Our target was the antitoxin component of a bacterial toxin-antitoxin system, with this sequence: MADEVLINKAATIERCVARAREEYGKNPETFASDFTRQDAAILNIQRACEAALDMGQHLIRRERLGVPQSARDVFDLLARGGWITMAMAAKLKPIVGFRNIAVHDYQTLQLPITIAIITTHLDDLLDYPQTILRRDGQGTEA

Our starting point was a minibinder of 63 residues: SIMKKIERKINAEIILALGKINEALGKAHREEKSGKKKAKLDRQIETVDNLIMEAWVKWNQLQ

Here is the predicted structure of the unmutated complex.
Amino acid sequence: MADEVLINKAATIERCVARAREEYGKNPETFASDFTRQDAAILNIQRACEAALDMGQHLIRRERLGVPQSARDVFDLLARGGWITMAMAAKLKPIVGFRNIAVHDYQTLQLPITIAIITTHLDDLLDYPQTILRRDGQGTEA
Amino acid sequence: SIMKKIERKINAEIILALGKINEALGKAHREEKSGKKKAKLDRQIETVDNLIMEAWVKWNQLQ
């Protein structure tokens, strides 16, 4: 039986990644001066990160992999449980840390981090749910 | 402590400077016609992006 929570969260991550990529790709040259597109891209990255954490927390509870002490512990527990690699966990942790950036406190840092995630790390966000669903499909059929 | 505040500011300045470098690399990449040179620029962008994320991790650790 397929786990609908994992499937729904994976779909949310995929949609949010696509929207963030689209907003930047419309015109990369003007992204830094277009605050509406920046806000849309940032919101979608934050939503993808929240869905990734929700997906991981659900799986940790289902598989009894431990009790996370922080949001970043989620990825370590998944890696120790064999659901993702340690390398994938290491890549996801700083991306998810972006979720916590406060606009007023960190506004000048927000733009370069947003662009770095979009240009280099959106595939890391996509690989995570795909890795989990592949493994879940193998285990649930046995 | 005052040392953690100084180090946090240094990492913030690193992120800002690397962001400007990535902006220049992105422009060069968009203008470049050679696929081989574009691939080299892709690797440079990836390197700078990873350094930005490393400085971001350090900045968060230095609260």

Let's get to know the site, a mostly helical surface against which the binder laid two helices. The first met the target's Thr108, Leu109, Pro112 and Ile113, and farther along reached Pro28 and Glu29. The second ran from a polar patch, the target's Thr119, Thr120 and His121, across a hydrophobic stretch including Pro94, Gly97, Phe98, Ile101 and Ile113, and on to Tyr106.

Every structure and outcome here was computed, and none was measured. Each round made one replacement in the best design so far, which I'll call the parent sequence, and was judged against it.

## Round 1: position 8

We begin in the binder's first helix with arginine 8 to tyrosine, which ranked lower. Arginine had only grazed the target's Tyr106, and the new ring settled against it. Across the interface, however, the binder's Met53 lost contact with the target's Ile113, which may have outweighed the aromatic pairing. Arginine stayed.

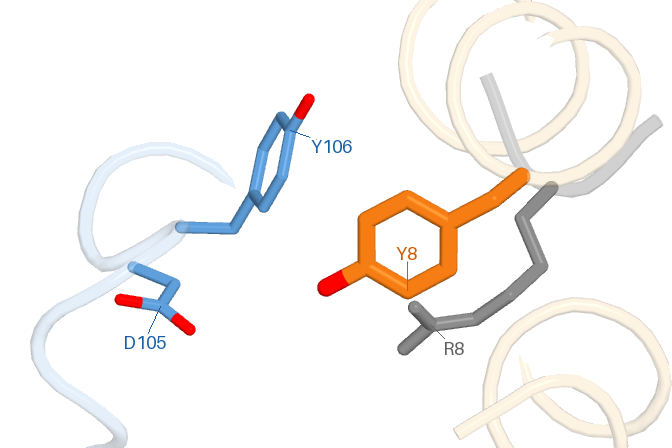
Arginine 8 to tyrosine, with the old side chain in gray, the new one in orange, and the target's Asp105 and Tyr106 in blue. Here and below, any dashes link polar atoms that lie close in one sampled model; the discussion ignores those that don't recur across predictions.

## Round 2: position 45

In the second helix, isoleucine 45 to tryptophan ranked far lower. Isoleucine had sat at the fringe of the target's Thr119 and Thr120. The variant could not be placed reliably on the target, so we have no new contacts to read. Perhaps there was no room for so large a ring.

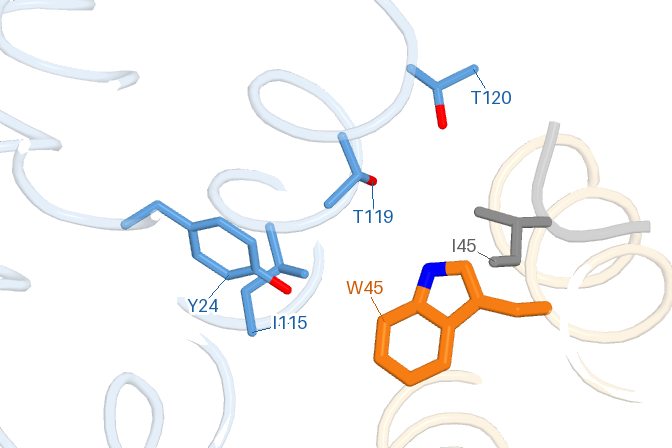
Isoleucine 45 to tryptophan, with the target's Tyr24, Ile115, Thr119 and Thr120.

## Round 3: position 15

Isoleucine 15 to methionine was predicted to weaken binding greatly. From the first helix, isoleucine had nestled against the target's Leu109, Pro112 and Ile113, whereas methionine gave no trustworthy model of the complex. Both residues are hydrophobic, which suggests that the compact, branched shape mattered here.

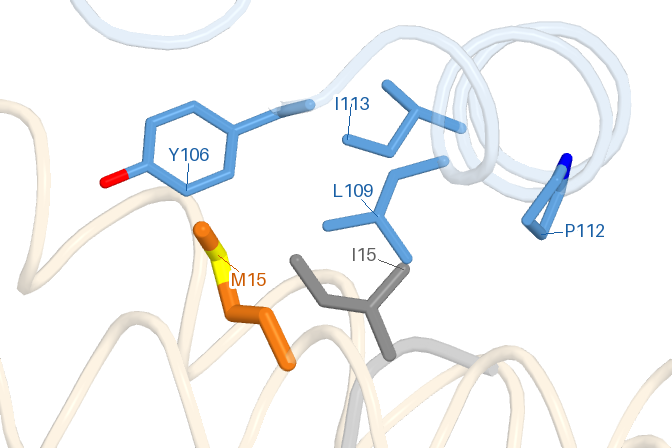
Isoleucine 15 to methionine, with the target's Tyr106, Leu109, Pro112 and Ile113.

## Round 4: position 56

Tryptophan 56 to valine, in the second helix, left the ranking about level. Tryptophan had covered the target's Gly97, Phe98, Ile101 and Ile113, and valine reached only the isoleucines. Meanwhile the binder's Ala12 met the target's Tyr106, and the binder's Trp59 met Ile101, possibly making up the difference. The parent sequence kept tryptophan.

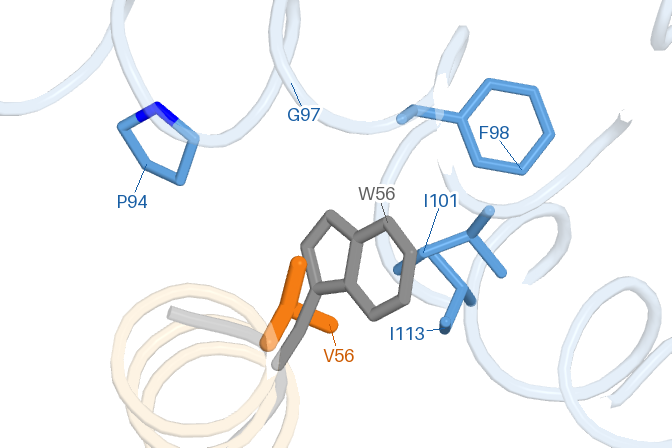
Tryptophan 56 to valine, with the target's Gly97, Phe98, Ile101 and Ile113.

## Round 5: position 57

One residue along, valine 57 to isoleucine ranked lower. Both side chains rested on the target's Pro94, so the cost may have arisen elsewhere. Although the binder's Ala12 gained contact with the target's Tyr106, its Asn50 lost a hydrogen bond to the target's His121, and its Met53 drew away from the target's Ile113.

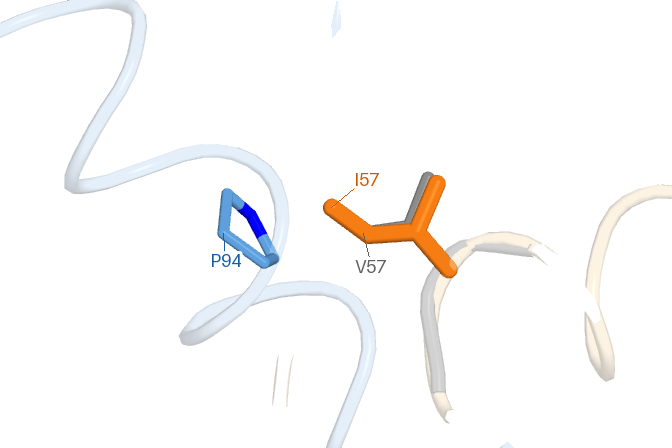
Valine 57 to isoleucine, beside the target's Pro94.

## Round 6: position 50

Weaker binding was predicted for asparagine 50 to threonine. Asparagine had reached from the second helix to hydrogen-bond with the target's His121, while threonine found no lasting partner. Threonine can form hydrogen bonds too, but its hydroxyl lies closer to the backbone and probably fell short.

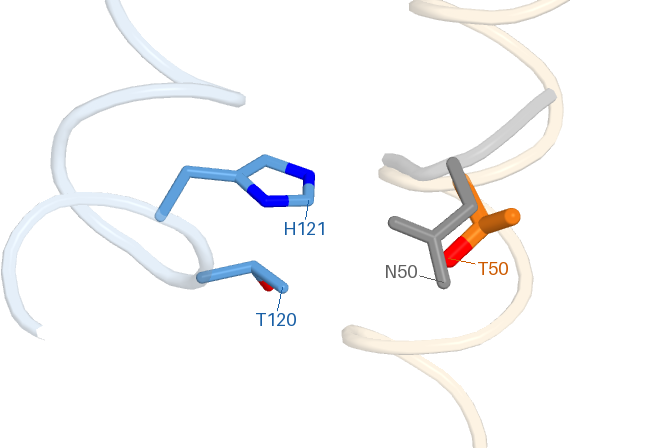
Asparagine 50 to threonine, with the target's Thr120 and His121.

## Round 7: position 56

Tryptophan 56 to phenylalanine ranked higher. The smaller ring held on to the target's Gly97, Phe98 and Ile113 and gave up Ile101, which the binder's Trp59 now touched. One reading is that phenylalanine preserved the aromatic contact that valine had lost, while fitting more comfortably than tryptophan. Phe56 entered the parent sequence.

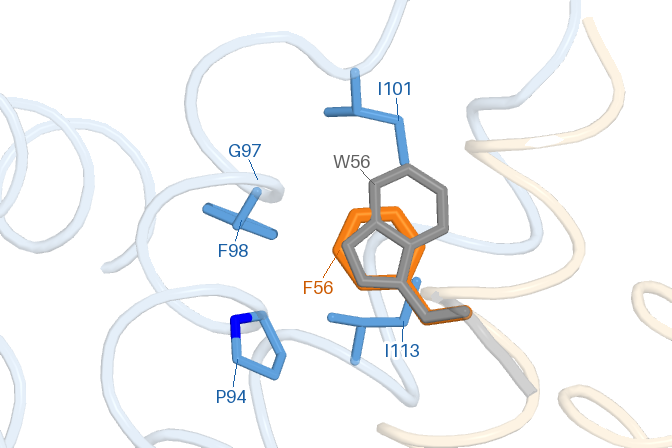
Tryptophan 56 to phenylalanine, with the target's Gly97, Phe98, Ile101 and Ile113.

## Round 8: position 16

Back in the first helix, leucine 16 to valine made little difference to the ranking. Leucine had leaned on the target's Thr108 and Leu109, and the shorter valine only brushed them. The binder's Trp59 also slipped off the target's Ile101. These contacts apparently contributed little on their own, and leucine remained.

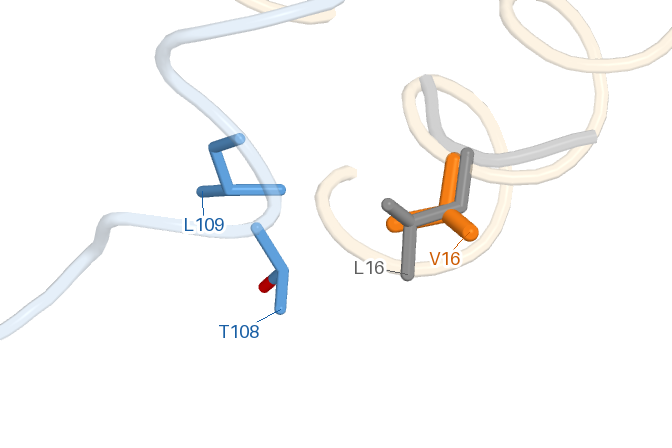
Leucine 16 to valine, beside the target's Thr108 and Leu109.

## Round 9: position 56

Phenylalanine 56 to tyrosine ranked far lower. Where phenylalanine had lain against the target's Gly97, Phe98 and Ile113, tyrosine hydrogen-bonded to the backbone of Pro94, Gly97 and Phe98, and touched Pro94, Ile101 and Ile113. The binder's Met53 gained the target's His121, but its Arg8 lost a hydrogen bond to the target's Tyr106. The target's Thr120 also lost its contact with the binder's Glu46 and its hydrogen bond with Asp49.

Why might new hydrogen bonds fail to help? Burying a hydroxyl means stripping away its water, and making room for it may also have shifted the binder.

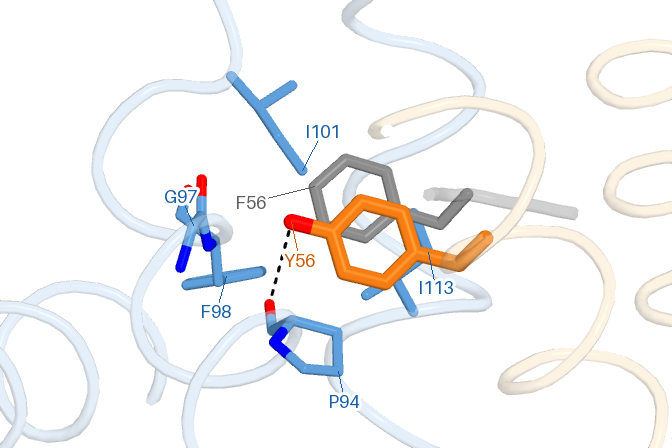
Phenylalanine 56 to tyrosine, with the target's Pro94, Gly97, Phe98, Ile101 and Ile113.

## Round 10: position 49

Aspartate 49 to tyrosine, in the second helix, ranked about even with the parent sequence. Aspartate had touched the target's Ala116 and Thr120 and hydrogen-bonded to Thr119 and Thr120. Tyrosine exchanged those bonds for broader contact over Ala116, Ile117, Thr120 and His121.

Elsewhere some contacts went and others appeared, including a salt bridge from the binder's Lys27 to the target's Glu29. Gains and losses seem to have cancelled, and aspartate was retained.

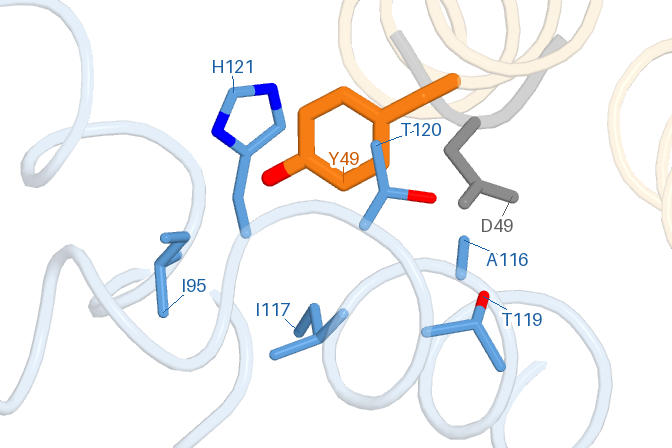
Aspartate 49 to tyrosine, with the target's Ala116, Ile117, Thr119, Thr120 and His121.

## Round 11: position 49

Aspartate 49 to glutamate was predicted to weaken binding sharply. Glutamate kept the charge, the contact with the target's Ala116 and Thr120, and the hydrogen bond to Thr119, but lost the bond to Thr120. The binder's Arg8, Arg30 and Ile52 also lost their respective links to the target's Tyr106, Pro28 and Ala116. The extra carbon may have made the acid too long for this spot.

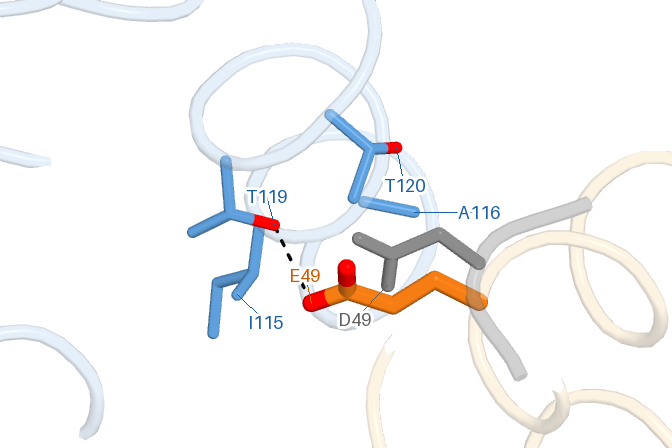
Aspartate 49 to glutamate, with the target's Ile115, Ala116, Thr119 and Thr120.

## Round 12: position 57

Valine 57 to aspartate was predicted to strengthen binding. Aspartate maintained valine's contact with the target's Pro94 and added a salt bridge to Arg72, something neither valine nor isoleucine could offer. That pairing plausibly outweighed the loss of another salt bridge, between the binder's Arg30 and the target's Glu29. Asp57 was carried forward with Phe56.

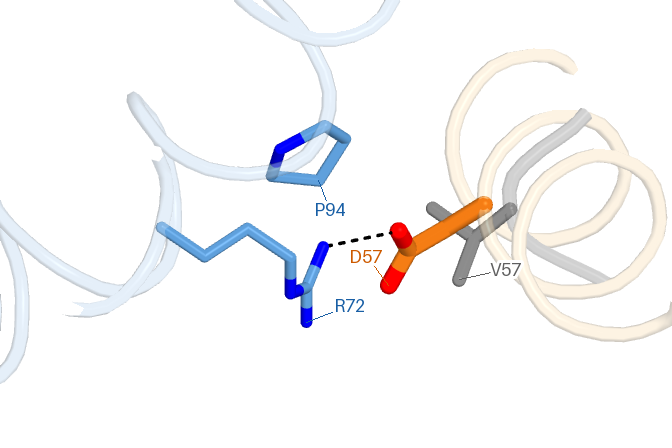
Valine 57 to aspartate, with the target's Arg72 and Pro94.

## Round 13: position 56

Phenylalanine 56 to methionine ranked lower. In this parent sequence the ring touched the target's Gly97, Phe98, Ile101 and Ile113, and methionine traded Phe98 for Pro94. The binder's Asn60 gained a hydrogen bond to the backbone of Gly97, while its Met53 lost Ile113. A flexible chain was probably a poor substitute for a flat ring against Phe98.

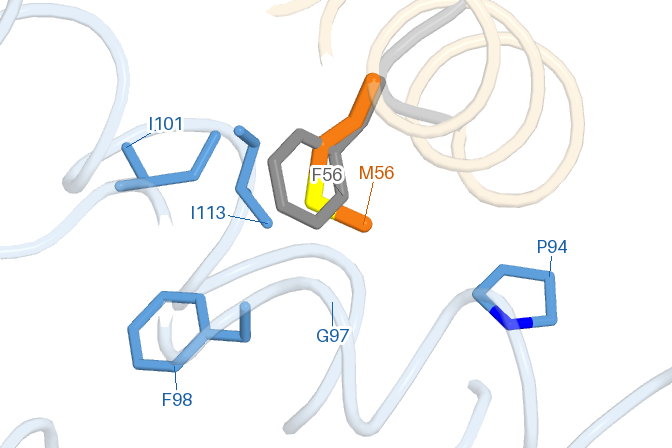
Phenylalanine 56 to methionine, with the target's Pro94, Gly97, Phe98, Ile101 and Ile113.

## Round 14: position 56

With phenylalanine 56 to valine, the design ranked far lower. Of the ring's partners on the target, only Ile113 remained, and new contacts between the binder's Asn60 and the target's Gly97 did not make up for it.

Recall that valine had tied with tryptophan earlier. There it still reached Ile101, and here it faced a higher-ranking parent sequence, both of which may explain the difference.

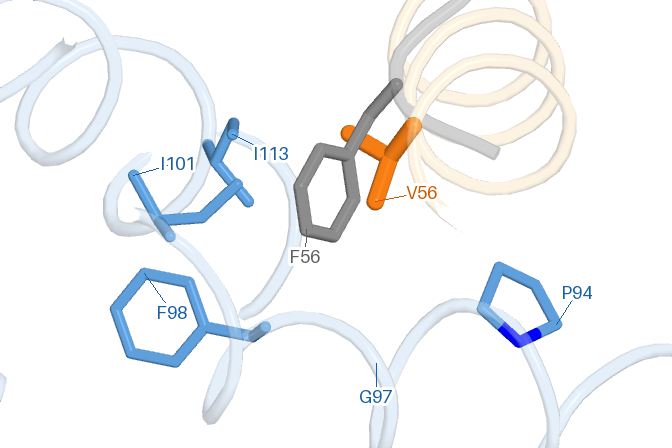
Phenylalanine 56 to valine, with the target's Gly97, Phe98, Ile101 and Ile113.

## Round 15: position 33

In the binder's loop, lysine 33 to glutamate left predicted binding essentially unchanged. Neither side chain made a persistent contact with the target, which is probably why reversing the charge mattered so little. The binder's Arg30 regained its salt bridge to the target's Glu29 without evident benefit, and lysine stayed.

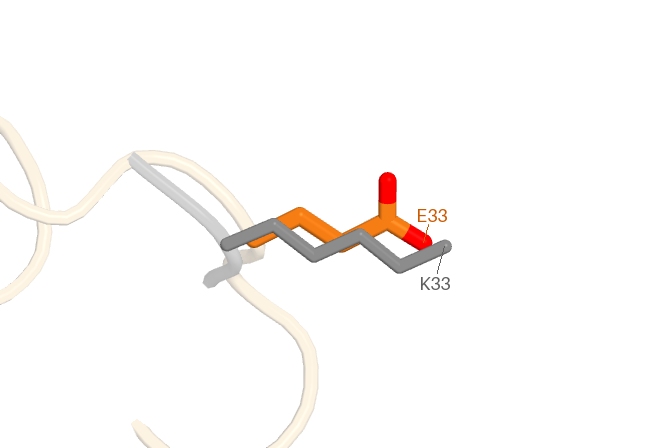
Lysine 33 to glutamate, with no target residue near enough to be drawn.

## Round 16: position 49

Aspartate 49 to methionine ranked far lower. Methionine lay against the target's Ile115, Ala116 and Thr120, without aspartate's hydrogen bonds to Thr119 and Thr120. The binder's Glu46 also came off Thr120, and its Asn50 lost the bond to the target's His121. Methionine seems to have disrupted this polar network without the compensation that came with tyrosine.

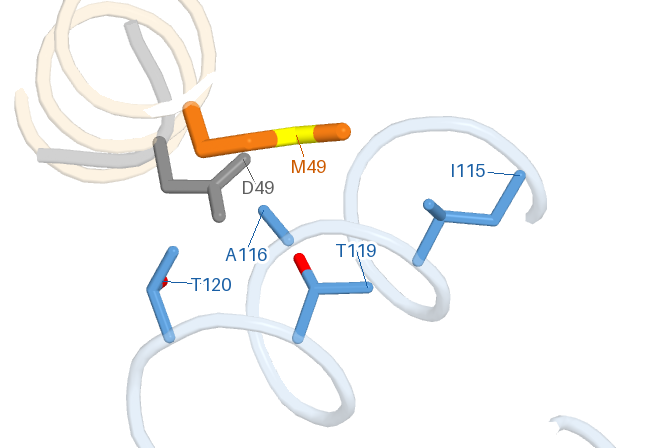
Aspartate 49 to methionine, with the target's Ile115, Ala116, Thr119 and Thr120.

## Round 17: position 12

Alanine 12 to isoleucine, in the first helix, was predicted to weaken binding. Alanine had touched the target's Leu109, and isoleucine reached Tyr106 as well. The binder's Asn60 also gained hydrogen bonds to the target's Asn100 and the backbone of Gly97. Since these were all gains, the contacts do not explain the result.

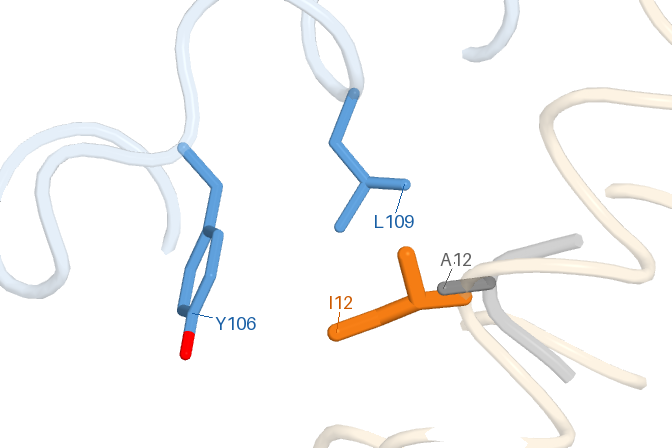
Alanine 12 to isoleucine, with the target's Tyr106 and Leu109.

## Round 18: position 16

Leucine 16 to isoleucine ranked about the same and was not adopted. Isoleucine stayed against the target's Leu109 but let go of Thr108. Taken with the valine result, this suggests a position that cared little about the exact shape of its aliphatic side chain.

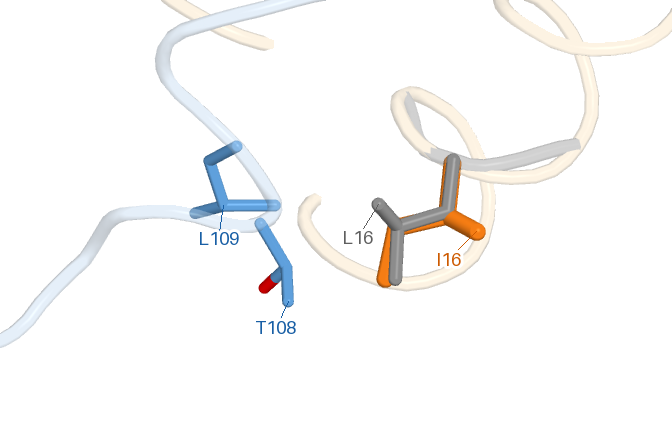
Leucine 16 to isoleucine, beside the target's Thr108 and Leu109.

## Round 19: position 26

Glycine 26 to leucine, in the first helix, ranked higher. Glycine had made no consistent contact with the target, whereas leucine reached across to Thr119. The gain may have come from covering that surface, from leucine's greater tendency to form a helix, or from both. Leu26 joined the parent sequence.

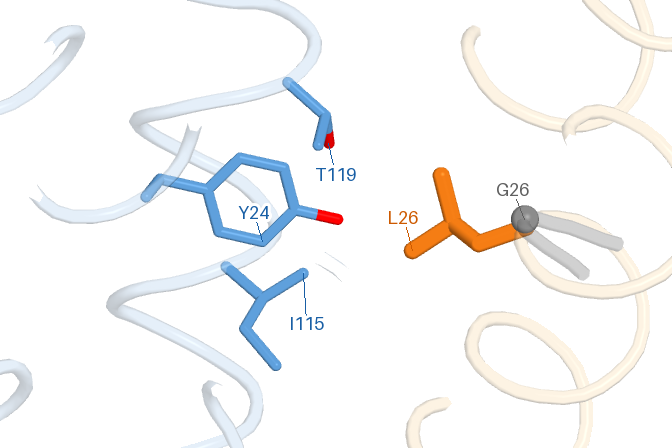
Glycine 26 to leucine, with the target's Tyr24, Ile115 and Thr119.

## The design as a whole

That brings us to the best design of the series: SIMKKIERKINAEIILALGKINEALLKAHREEKSGKKKAKLDRQIETVDNLIMEAFDKWNQLQ

It ranked far higher than the start and carried three replacements: glycine 26 to leucine, tryptophan 56 to phenylalanine, and valine 57 to aspartate.

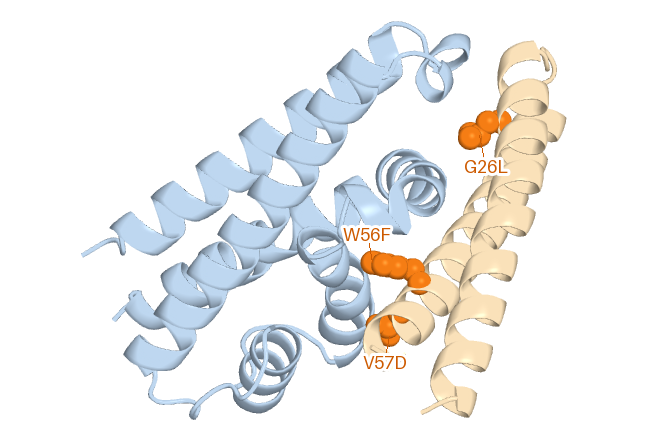
The whole final complex, with the target in pale blue, the binder in pale orange, and the binder's changed side chains, Leu26, Phe56 and Asp57, as orange spheres.

So what did this target want from a binder? On the second helix, the predictions favored phenylalanine at 56, a plain aromatic ring against the target's Gly97, Phe98, Ile101 and Ile113. Beside it they favored aspartate at 57, facing the target's Arg72. At the target's polar patch of Thr119, Thr120 and His121, they favored the binder's Asp49 and Asn50, although tyrosine served about as well at 49. The binder's Ile52, Met53 and Trp59 supplied further hydrophobic contact but were never varied.

On the first helix, the predictions favored branched isoleucine at 15 against the target's Leu109, Pro112 and Ile113, and leucine at 26 to reach the target's Thr119. They also preferred a small alanine at 12 and an arginine at 8, which hydrogen-bonded to the target's Tyr106. Position 16 accepted each aliphatic residue tried, and loop position 33 accepted either charge.

The predictions argued against bulkier side chains at 12 and 45, tyrosine at 8, methionine at 15, glutamate or methionine at 49, threonine at 50 and isoleucine at 57. At 56, they argued against enlarging the phenyl ring, removing it or giving it a hydroxyl. On this surface, even a conservative replacement could carry a large predicted cost, so each close-fitting position called for a particular length and shape as well as suitable chemistry.